Engineer: The target is an acyltransferase from a Lentisphaerota bacterium, and the binder is a nanobody. The site poses a mixed chemical problem: a proline-rich loop offers flat, nonpolar surface and exposed backbone, while basic side chains nearby call for negative charge. How can one small interface serve both? These are the starting sequences.

Target sequence: MWLLRWMGAGMAWGQKARNLCVQHYVAARLGQKGRGLSIGEGVKLLGPRHIRVGNDVTMAPFVILRAMTAYPWTQPPQTFSPEIVIGDNCFINRFSEISCVRRVVIGANTMIAQNCLIADHNHGYEDPQLSVRAQPLTAEGEVHIGADSWIGANCTIAGNVRVGRHCVIAAHSVVIHDIPDYSVAAGSPAKIIRQYDPADGVWRKMV
Starting nanobody: EVQLVESGGGLVQAGGSLRLSCVASGIIIEDDFMAWYRQPPGNERDWVATILEDVTNSADSVKGRFTVSRDNAKNTLYLQMNSLEPEDTATYYCWDKEDNIWGQGTLVTVSS

Folding the sequences together gives this model.
């Protein structure tokens, strides 16, 4: 038993050293980075020159930031000028993905829990004579997630969506409509279930 | 400096095959949107094939005959051209969209 643990520790050390080298390379490719950036193992950046990251940002293991410059399945391929902006003190947890063809902005101090998908586009479907894959992506929208927010685990935020500041999106929600500042939303599709009333200083139940 | 250099063109009989290479220097092309274009004599550049990550696509006129691939270890883009036709005669260019860099081109002539 101890030999297997010793061999496991040696393999973990070698993996840790290789991961540190890869993390340095990954960070160096960003279009802009602040100080205090923490990048977990297996983080992938696609289109990194289009990604800007503030100070003290953490990307947990296996996070994917995808700034897509093209959608290759159309004739000819659709092309984009994407931009991903992540504010100071954000934490993006394990296995979450941002997939961007135009613009995704994450405000400061926002937590994105594990297994989330944030995408500023959808597949086109309106031509019944073409496969959905062969139709252009919608590229008209943007996703903005306000500062001081918490996006619960296994959420999808997709399309042209603004989530306001100080919002909580409950786990397993699908957000396809705007969420005002100081709101709690849940469901698939997500609906506002609580909202702060500054006049009374309370959170009101909306559902 | 940053450049793309195509090679592998030449004269080939109809029905033959060629493999074009595009070697990049000064940039790393891994995961970039890369494309092959061709310019027939007296005409504008036409799109031929693209690769983004591991996903490829090609123009209908060459689909099934041309295959694009990338070797990241060699920082090289390839175009395998099979079943060549006289209409495939053109100067072939590689393009990296991310840096908007074109190669100098390599001439392919397909004789009947």
């Amino acid at each position: 038993m101890w030999l297997l643990r010793w061999m496991g520790a040696g393999m973990a050390w070698g993996q840790k050293a290789r991961n540190l080298c890869v993390q340095h390379y990954v960070a160096a490719r960003l279009g802009q980075k602040g100080r205090g950036l923490s990048i977990g193992e297996g983080v992938k950046l696609l289109g990194p020159r289009h990604i800007r990251v503030g100070n003290d940002v953490t990307m947990a293991p296996f996070v994917i930031l995808r700034a897509m410059t093209a959608y290759p399945w159309t004739q000819p391929p659709q092309t984009f000028s994407p931009e991903i902006v992540i504010g100071d003190n954000c934490f993006i947890n394990r296995f979450s993905e941002i997939s961007c063809v135009r613009r995704v902005v994450i405000g400061a101090n926002t937590m994105i829990a594990q297994n989330c998908l944030i995408a500023d586009h959808n597949h086109g479907y309106e031509d019944p004579q073409l496969s959905v894959r062969a139709q252009p992506l919608t590229a008209e929208g943007e996703v903005h997630i306000g500062a001081d927010s918490w996006i619960g685990a296994n959420c999808t935020i997709a399309g042209n969506v603004r989530v306001g500041r100080h919002c909580v999106i409950a786990a397993h929600s699908v957000v396809i409509h705007d969420i005002p500042d100081y709101s709690v939303a849940a469901g698939s599709p997500a609906k506002i279930i609580r909202q702060y009333d500054p006049a009374d200083g309370v959170w009101r139940k909306m559902v | 400096e940053v450049q793309l250099v195509e090679s592998g063109g030449g004269l080939v009989q109809a029905g033959g095959s060629l493999r074009l290479s595009c070697v990049a220097s000064g940039i790393i092309i891994e995961d970039d949107f890369m494309a092959w274009y061709r310019q027939p004599p007296g005409n504008e550049r036409d799109w031929v094939a693209t690769i983004l990550e591991d996903v490829t696509n090609s123009a209908d006129s060459v689909k099934g005959r041309f295959t694009v691939s990338r070797d990241n270890a060699k920082n090289t883009l390839y175009l395998q051209m099979n079943s060549l036709e006289p209409e495939d005669t053109a100067t072939y260019y590689c393009w990296d969209k991310e840096d908007n860099i074109w190669g100098q081109g390599t001439l392919v002539t397909v004789s009947s």

Numbers run sequentially along each chain.

Analyst: Every structure and every outcome here is computed from a model of the interface, not measured, so whether any of these designs really binds is unknown. In the starting model, binder Phe33, Trp47, Thr50, Leu52 and Val55 lie against the target's loop from Ala70 to Pro77. Binder Glu53 pairs with target Arg66, and binder Glu98 and Asp99 pair with target Arg49. Binder Asn57 and Ser58 hydrogen-bond along the loop.

Engineer: Take the starting design as the parent sequence. The first variant is S58D, in CDR2. What does an acid do there?

Analyst: S58D is predicted to destabilize the complex, by a plain margin, so the parent sequence stays. Ser58 uses its backbone, not its side chain, to hydrogen-bond target Gln75. The model finds no reliable placement for Asp58, so its contacts can't be read. The added negative charge may be what this spot tolerates poorly.

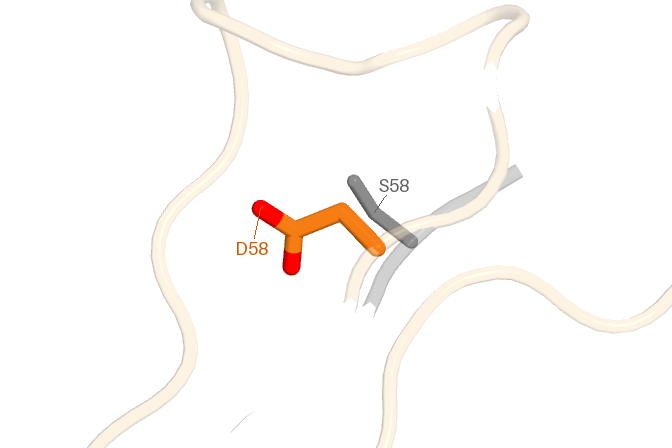
Close-up of S58D, with the old side chain in gray and the new one in orange; no target residue, which would be blue, is close enough to be drawn. Here and below, any dashes link polar atoms that lie close in one sampled model; the text goes by what most predictions agree on, which may be fewer bonds.

Engineer: The next variant is I27T/F33Y/L52Y, with two mutations in CDR1 and one in CDR2. All three bring in a hydroxyl.

Analyst: Predicted affinity rises by a large step, and this variant becomes the parent sequence. Ile27 has no steady contact with the target, whereas Thr27 hydrogen-bonds target Arg49. Tyr33 keeps Phe33's packing against Ala70 and Pro77 and adds Thr79. Leu52 touches only Ala70; Tyr52 covers Leu46, Ala70 and Pro72, and its side chain hydrogen-bonds the backbone of Thr69. A fair inference is that hydroxyls add polar contacts while the aromatic rings keep the nonpolar ones. The three mutations arrive together, so none can claim the gain alone.

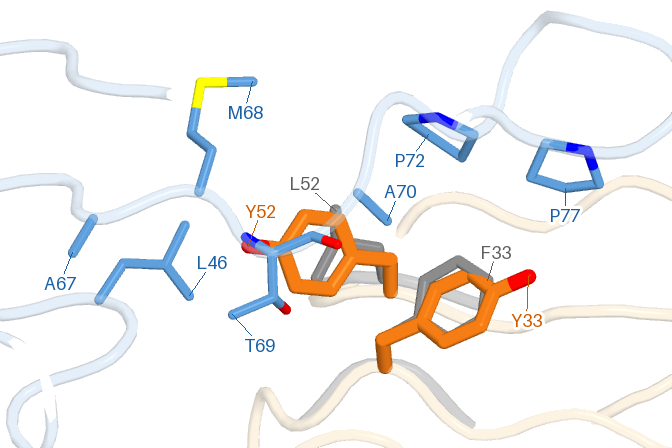
Close-up of F33Y and L52Y, with target residues Leu46, Ala67, Met68, Thr69, Ala70, Pro72 and Pro77.

Engineer: Now T50W, in CDR2. Does a large aromatic suit a position that faces proline?

Analyst: T50W is predicted to destabilize the complex severely, and the parent sequence is kept. Thr50 rests against target Pro77. With Trp50 the model no longer settles on a trustworthy pose. Tryptophan is much larger than threonine, so crowding is the likeliest reading.

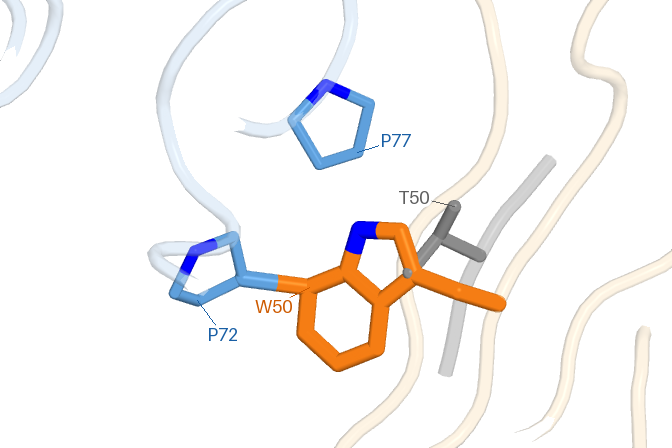
Close-up of T50W, with target residues Pro72 and Pro77.

Engineer: What about Y52F/V55Y/E98L? Two of these mutations are in CDR2 and the third is in CDR3.

Analyst: Predicted affinity falls steeply, so nothing is carried forward. In the parent sequence, Tyr52 packs on Leu46, Ala70 and Pro72 and hydrogen-bonds the backbone of Thr69; Val55 packs on Pro72 and Trp73; Glu98 hydrogen-bonds His50 and Thr69. None of the replacements has a dependable modelled position. Phe52 and Leu98 both lack the polar group of the residue they replace, which may contribute, but the three effects can't be separated.

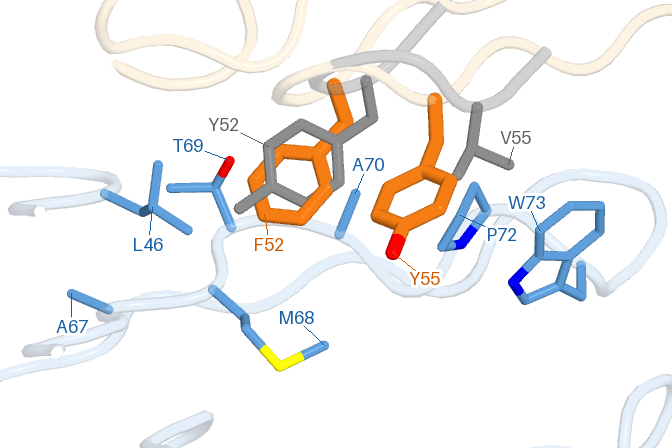
Close-up of Y52F and V55Y, with target residues Leu46, Ala67, Met68, Thr69, Ala70, Pro72 and Trp73.

Engineer: And D31P/Y33W/N57R, spread over CDR1 and CDR2?

Analyst: This variant is predicted to destabilize the complex strongly; the parent sequence holds. Asp31 sits only at the fringe of Lys44 and Leu46. Tyr33 packs on Ala70, Pro77 and Thr79, and the Asn57 side chain hydrogen-bonds the backbone of Pro72 and Thr74. The model can't place the new residues with confidence. Arg57 is larger than asparagine and charged, so it may not fit where Asn57 does, though the other two mutations could be equally to blame.

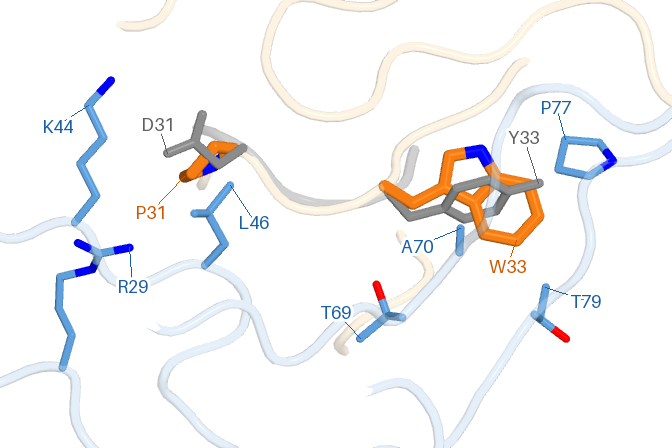
Close-up of Y33W and D31P, with target residues Arg29, Lys44, Leu46, Thr69, Ala70, Pro77 and Thr79.

Engineer: The next variant is Y52L/K97H/E98D: one mutation in CDR2, two in CDR3.

Analyst: A large drop in affinity is predicted, and the parent sequence remains in place. Here the new contacts are visible. Leu52 only grazes Leu46, Ala70 and Pro72, and the hydrogen bond to Thr69's backbone is gone. Lys97 packs on Thr79 and hydrogen-bonds the backbone of Phe80; His97 packs on Thr69 and Thr79 without that hydrogen bond. Asp98 keeps a hydrogen bond to Thr69 and packs on it, but loses the one to His50. The thinner contact at position 52 is a plausible cause, though not an isolated one.

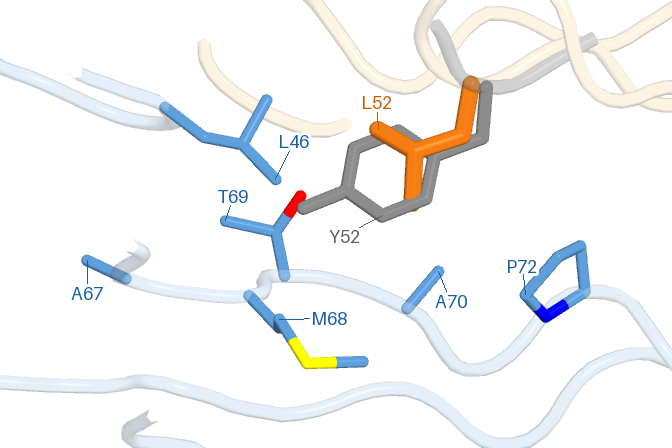
Close-up of Y52L, with target residues Leu46, Ala67, Met68, Thr69, Ala70 and Pro72.

Engineer: Then T27I/Y52W/E98D, which puts the starting isoleucine back at position 27 and a bigger aromatic at 52.

Analyst: This one is predicted to destabilize the complex by a wide margin, so the parent sequence stands. Ile27 gives up the hydrogen bond to Arg49 and finds no steady partner. Trp52 makes only marginal contact with Leu46 and Arg66, losing Ala70, Pro72 and the hydrogen bond to Thr69's backbone. Asp98 again bonds to and packs on Thr69, without His50. Binder Asp31 gains a salt bridge with target Arg29, which evidently doesn't compensate. Being aromatic seems not to be enough at position 52, but the loss belongs to the group.

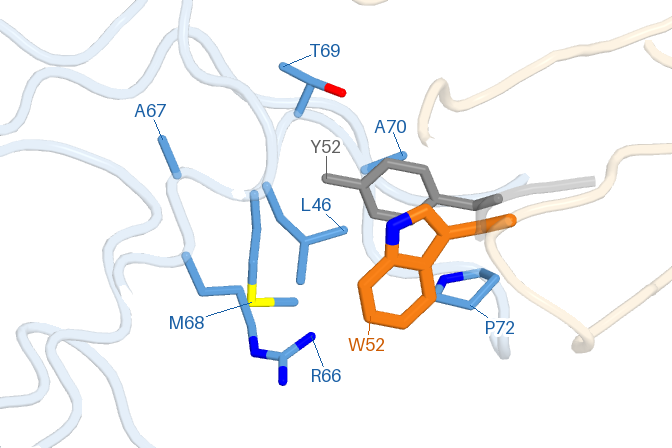
Close-up of Y52W, with target residues Leu46, Arg66, Ala67, Met68, Thr69, Ala70 and Pro72.

Engineer: How does D31P/Y52E/E98G fare, with changes in CDR1, CDR2 and CDR3?

Analyst: Predicted affinity falls heavily, and the parent sequence is unchanged. No reliable pose emerges, so only the parent contacts can be discussed: Asp31's slight touch on Lys44 and Leu46, Tyr52's packing and hydrogen bond, and Glu98's hydrogen bonds to His50 and Thr69. Glu52 has no aromatic ring and Gly98 has no side chain to reach the target. Either could matter, and the variant doesn't say which.

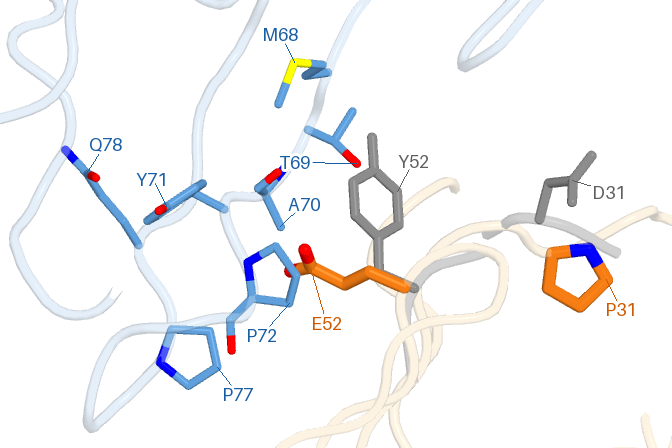
Close-up of Y52E and D31P, laid onto the earlier design's pose, with target residues Met68, Thr69, Ala70, Tyr71, Pro72, Pro77 and Gln78.

Engineer: What of N57S/A59W/D99K, two mutations in CDR2 and one in CDR3?

Analyst: The complex is predicted to be strongly destabilized, and the parent sequence carries on. Asn57 bonds to the backbone of Pro72 and Thr74, Ala59 lies just at the edge of Gln75, and Asp99 forms a salt bridge with Arg49. The replacements have no dependable placement. Lys99 would set positive charge against positive Arg49, a probable problem, but the other two mutations may share in the loss.

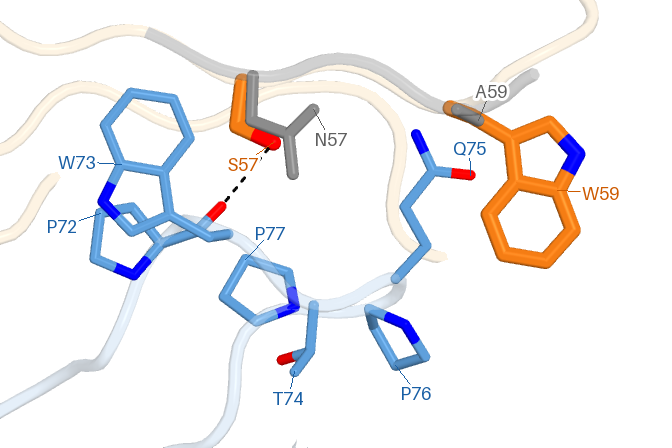
Close-up of N57S and A59W, with target residues Pro72, Trp73, Thr74, Gln75, Pro76 and Pro77.

Engineer: Now a single mutation in CDR3, E98V.

Analyst: E98V is predicted to destabilize the complex greatly, and it is not adopted. Glu98 hydrogen-bonds His50 and Thr69. Valine's side chain can't form hydrogen bonds, which probably explains the loss, although the model gives no firm pose for it. This time no other mutation shares the blame.

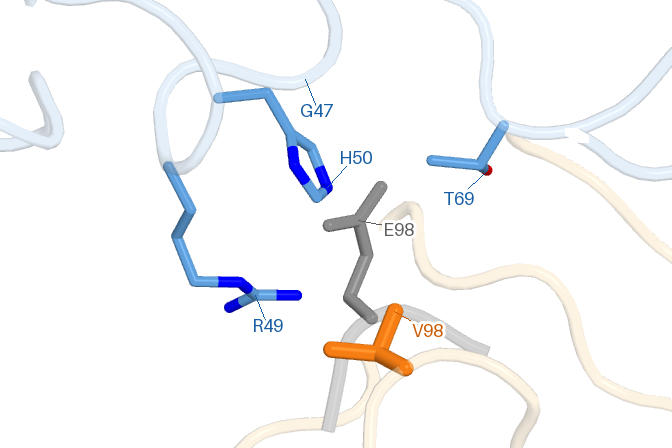
Close-up of E98V, with target residues Gly47, Arg49, His50 and Thr69.

Engineer: And Y52K, alone in CDR2?

Analyst: Predicted affinity drops sharply; the parent sequence keeps Tyr52. That tyrosine packs on Leu46, Ala70 and Pro72 and bonds to the backbone of Thr69. Lys52 can't be placed confidently. It is flexible and positively charged where the tyrosine offers a ring, and the lost aromatic surface is a reasonable explanation.

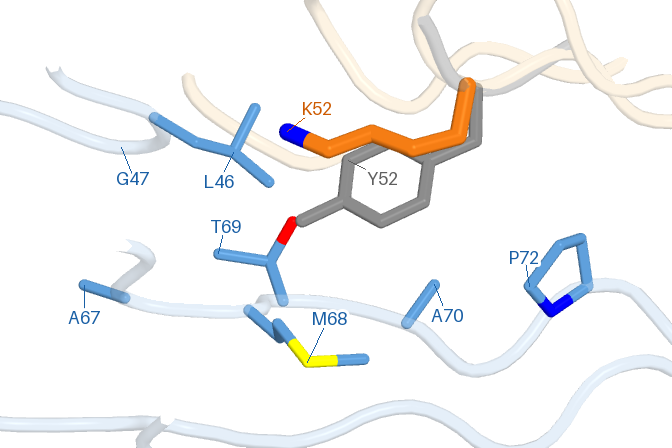
Close-up of Y52K, laid onto the earlier design's pose, with target residues Leu46, Gly47, Ala67, Met68, Thr69, Ala70 and Pro72.

Engineer: Next is N57W, also on its own in CDR2.

Analyst: N57W is predicted to destabilize the complex badly, so Asn57 stays. Its side chain hydrogen-bonds the backbone of Pro72 and Thr74. Trp57 has no trustworthy position in the model. It is far bulkier than asparagine and lacks the amide, so it is unlikely to replace those bonds.

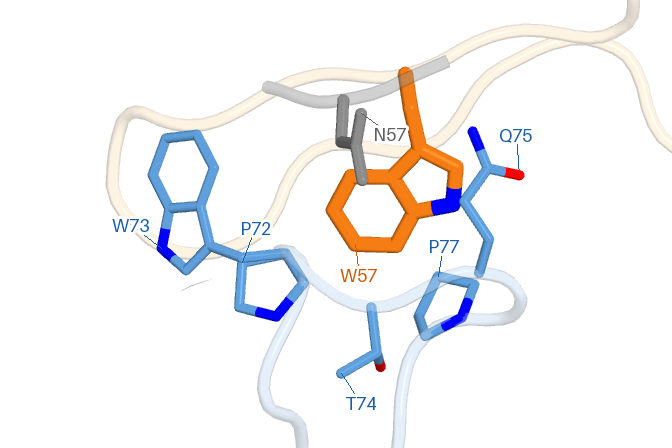
Close-up of N57W, with target residues Pro72, Trp73, Thr74, Gln75 and Pro77.

Engineer: What happens with T50M/E53L/S58N, three mutations in CDR2?

Analyst: Predicted affinity is essentially unchanged, and the parent sequence is retained. Met50 keeps Pro77 and adds Pro72. Leu53 still packs on Leu46 but loses Glu53's salt bridges with Lys44 and Arg66. Asn58 preserves the backbone hydrogen bond to Gln75. Elsewhere, Asp31 gains a salt bridge with Arg29, Tyr52 a hydrogen bond to Thr69 and Asp60 a backbone hydrogen bond to Gln75, while Tyr52 loses its packing on Leu46 and Pro72, and Glu98 its bond to Thr69. Gains and losses may roughly cancel.

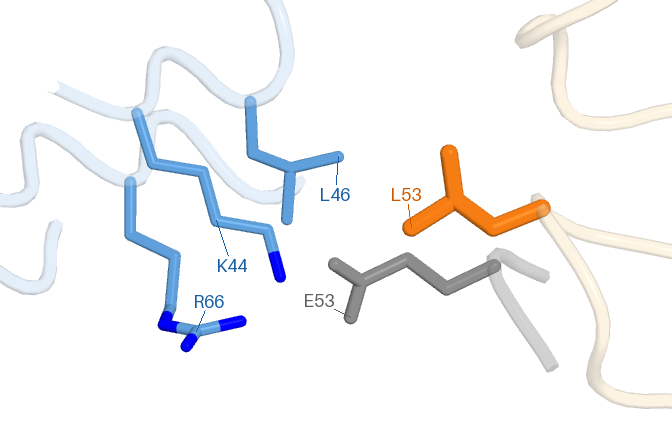
Close-up of E53L, with target residues Lys44, Leu46 and Arg66.

Engineer: Now E98D by itself, in CDR3. The acid stays but its side chain is shorter.

Analyst: E98D is predicted to stabilize the complex, a plain improvement, and it joins the parent sequence. Asp98 gives up Glu98's hydrogen bond to His50, keeps the one to Thr69, and packs on Arg49 and Thr69. Neighboring Lys97 also gains a hydrogen bond to Ser81. The shorter acid probably fits more closely while keeping its negative charge near Arg49. Since E98D helps alone, it is an unlikely culprit in the two earlier losing groups that contained it.

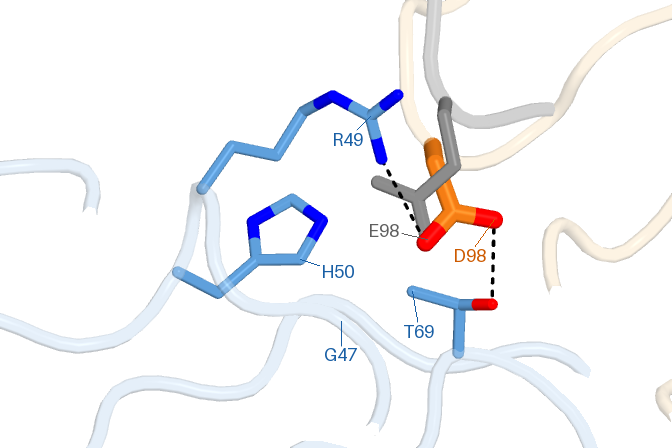
Close-up of E98D, with target residues Gly47, Arg49, His50 and Thr69.

Engineer: Against that updated parent sequence, what does D32Y/Y52W/D98L do across the three CDRs?

Analyst: It is predicted to destabilize the complex drastically, and the parent sequence is kept. Asp32 makes a salt bridge with Arg49, Tyr52 has its packing and its bond to Thr69's backbone, and Asp98 contacts Arg49 and Thr69. The model offers no credible pose for the replacements. Two negative charges near Arg49 disappear at once, a likely cost, though Trp52 may add to it.

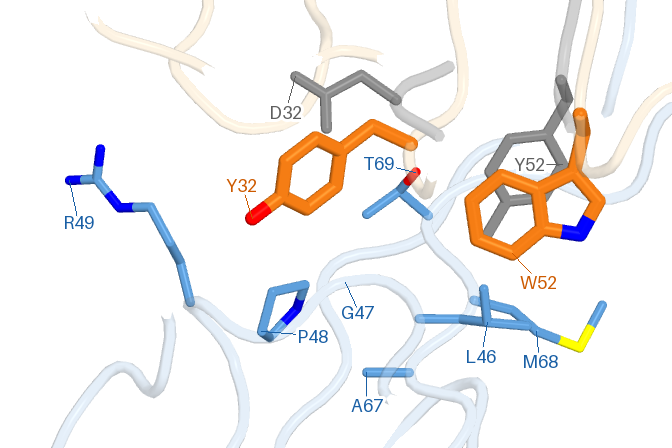
Close-up of Y52W and D32Y, with target residues Leu46, Gly47, Pro48, Arg49, Ala67, Met68 and Thr69.

Engineer: Which design stands as the overall best, then?

Analyst: The parent sequence as it now stands: the starting design plus I27T/F33Y/L52Y and E98D. Its predicted affinity is far above the start's, with moderate confidence in the modelled interface.

Best design: EVQLVESGGGLVQAGGSLRLSCVASGTIIEDDYMAWYRQPPGNERDWVATIYEDVTNSADSVKGRFTVSRDNAKNTLYLQMNSLEPEDTATYYCWDKDDNIWGQGTLVTVSS

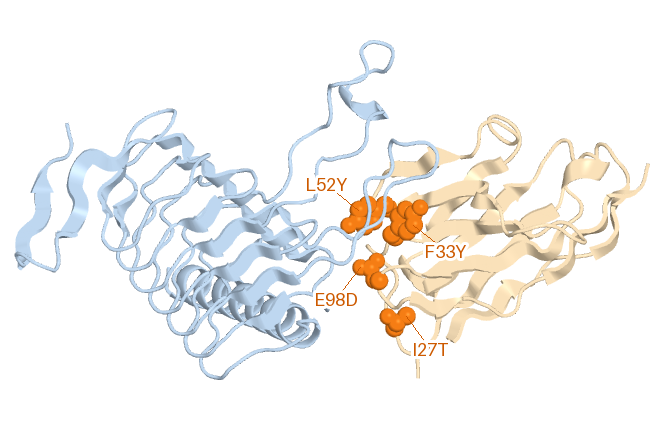
The whole final complex, with the target in pale blue, the binder in pale orange, and the side chains that differ from the start as orange spheres.

Engineer: So what does this target want from a binder?

Analyst: The predictions favor a tyrosine at binder position 52, packed on Leu46, Ala70 and Pro72 and bonded to Thr69's backbone. Lysine fails there alone; phenylalanine, leucine, tryptophan and glutamate appear only in losing groups. Tyrosine at 33 suits Ala70, Pro77 and Thr79, but its benefit is never isolated.

Around target Arg49, they favor acids. Aspartate beats glutamate at 98, and valine there fails alone. Asp32 and Asp99 also pair with Arg49, and each is replaced only in a losing group, so their separate worth is less certain.

Along the proline-rich loop, position 57 favors asparagine: tryptophan fails alone, arginine and serine in groups. Position 50 wants a modest side chain, since tryptophan fails while methionine is tolerated in company. Position 58 is best kept neutral: aspartate hurts, whereas asparagine sits in a group that changes little. Glu53 pairs with Lys44 and Arg66, yet that same group loses it without a clear penalty, so it looks useful rather than proven essential.

The predictions warn most clearly against bulk at 50 and 57, loss of the acid at 98, and loss of the tyrosine at 52.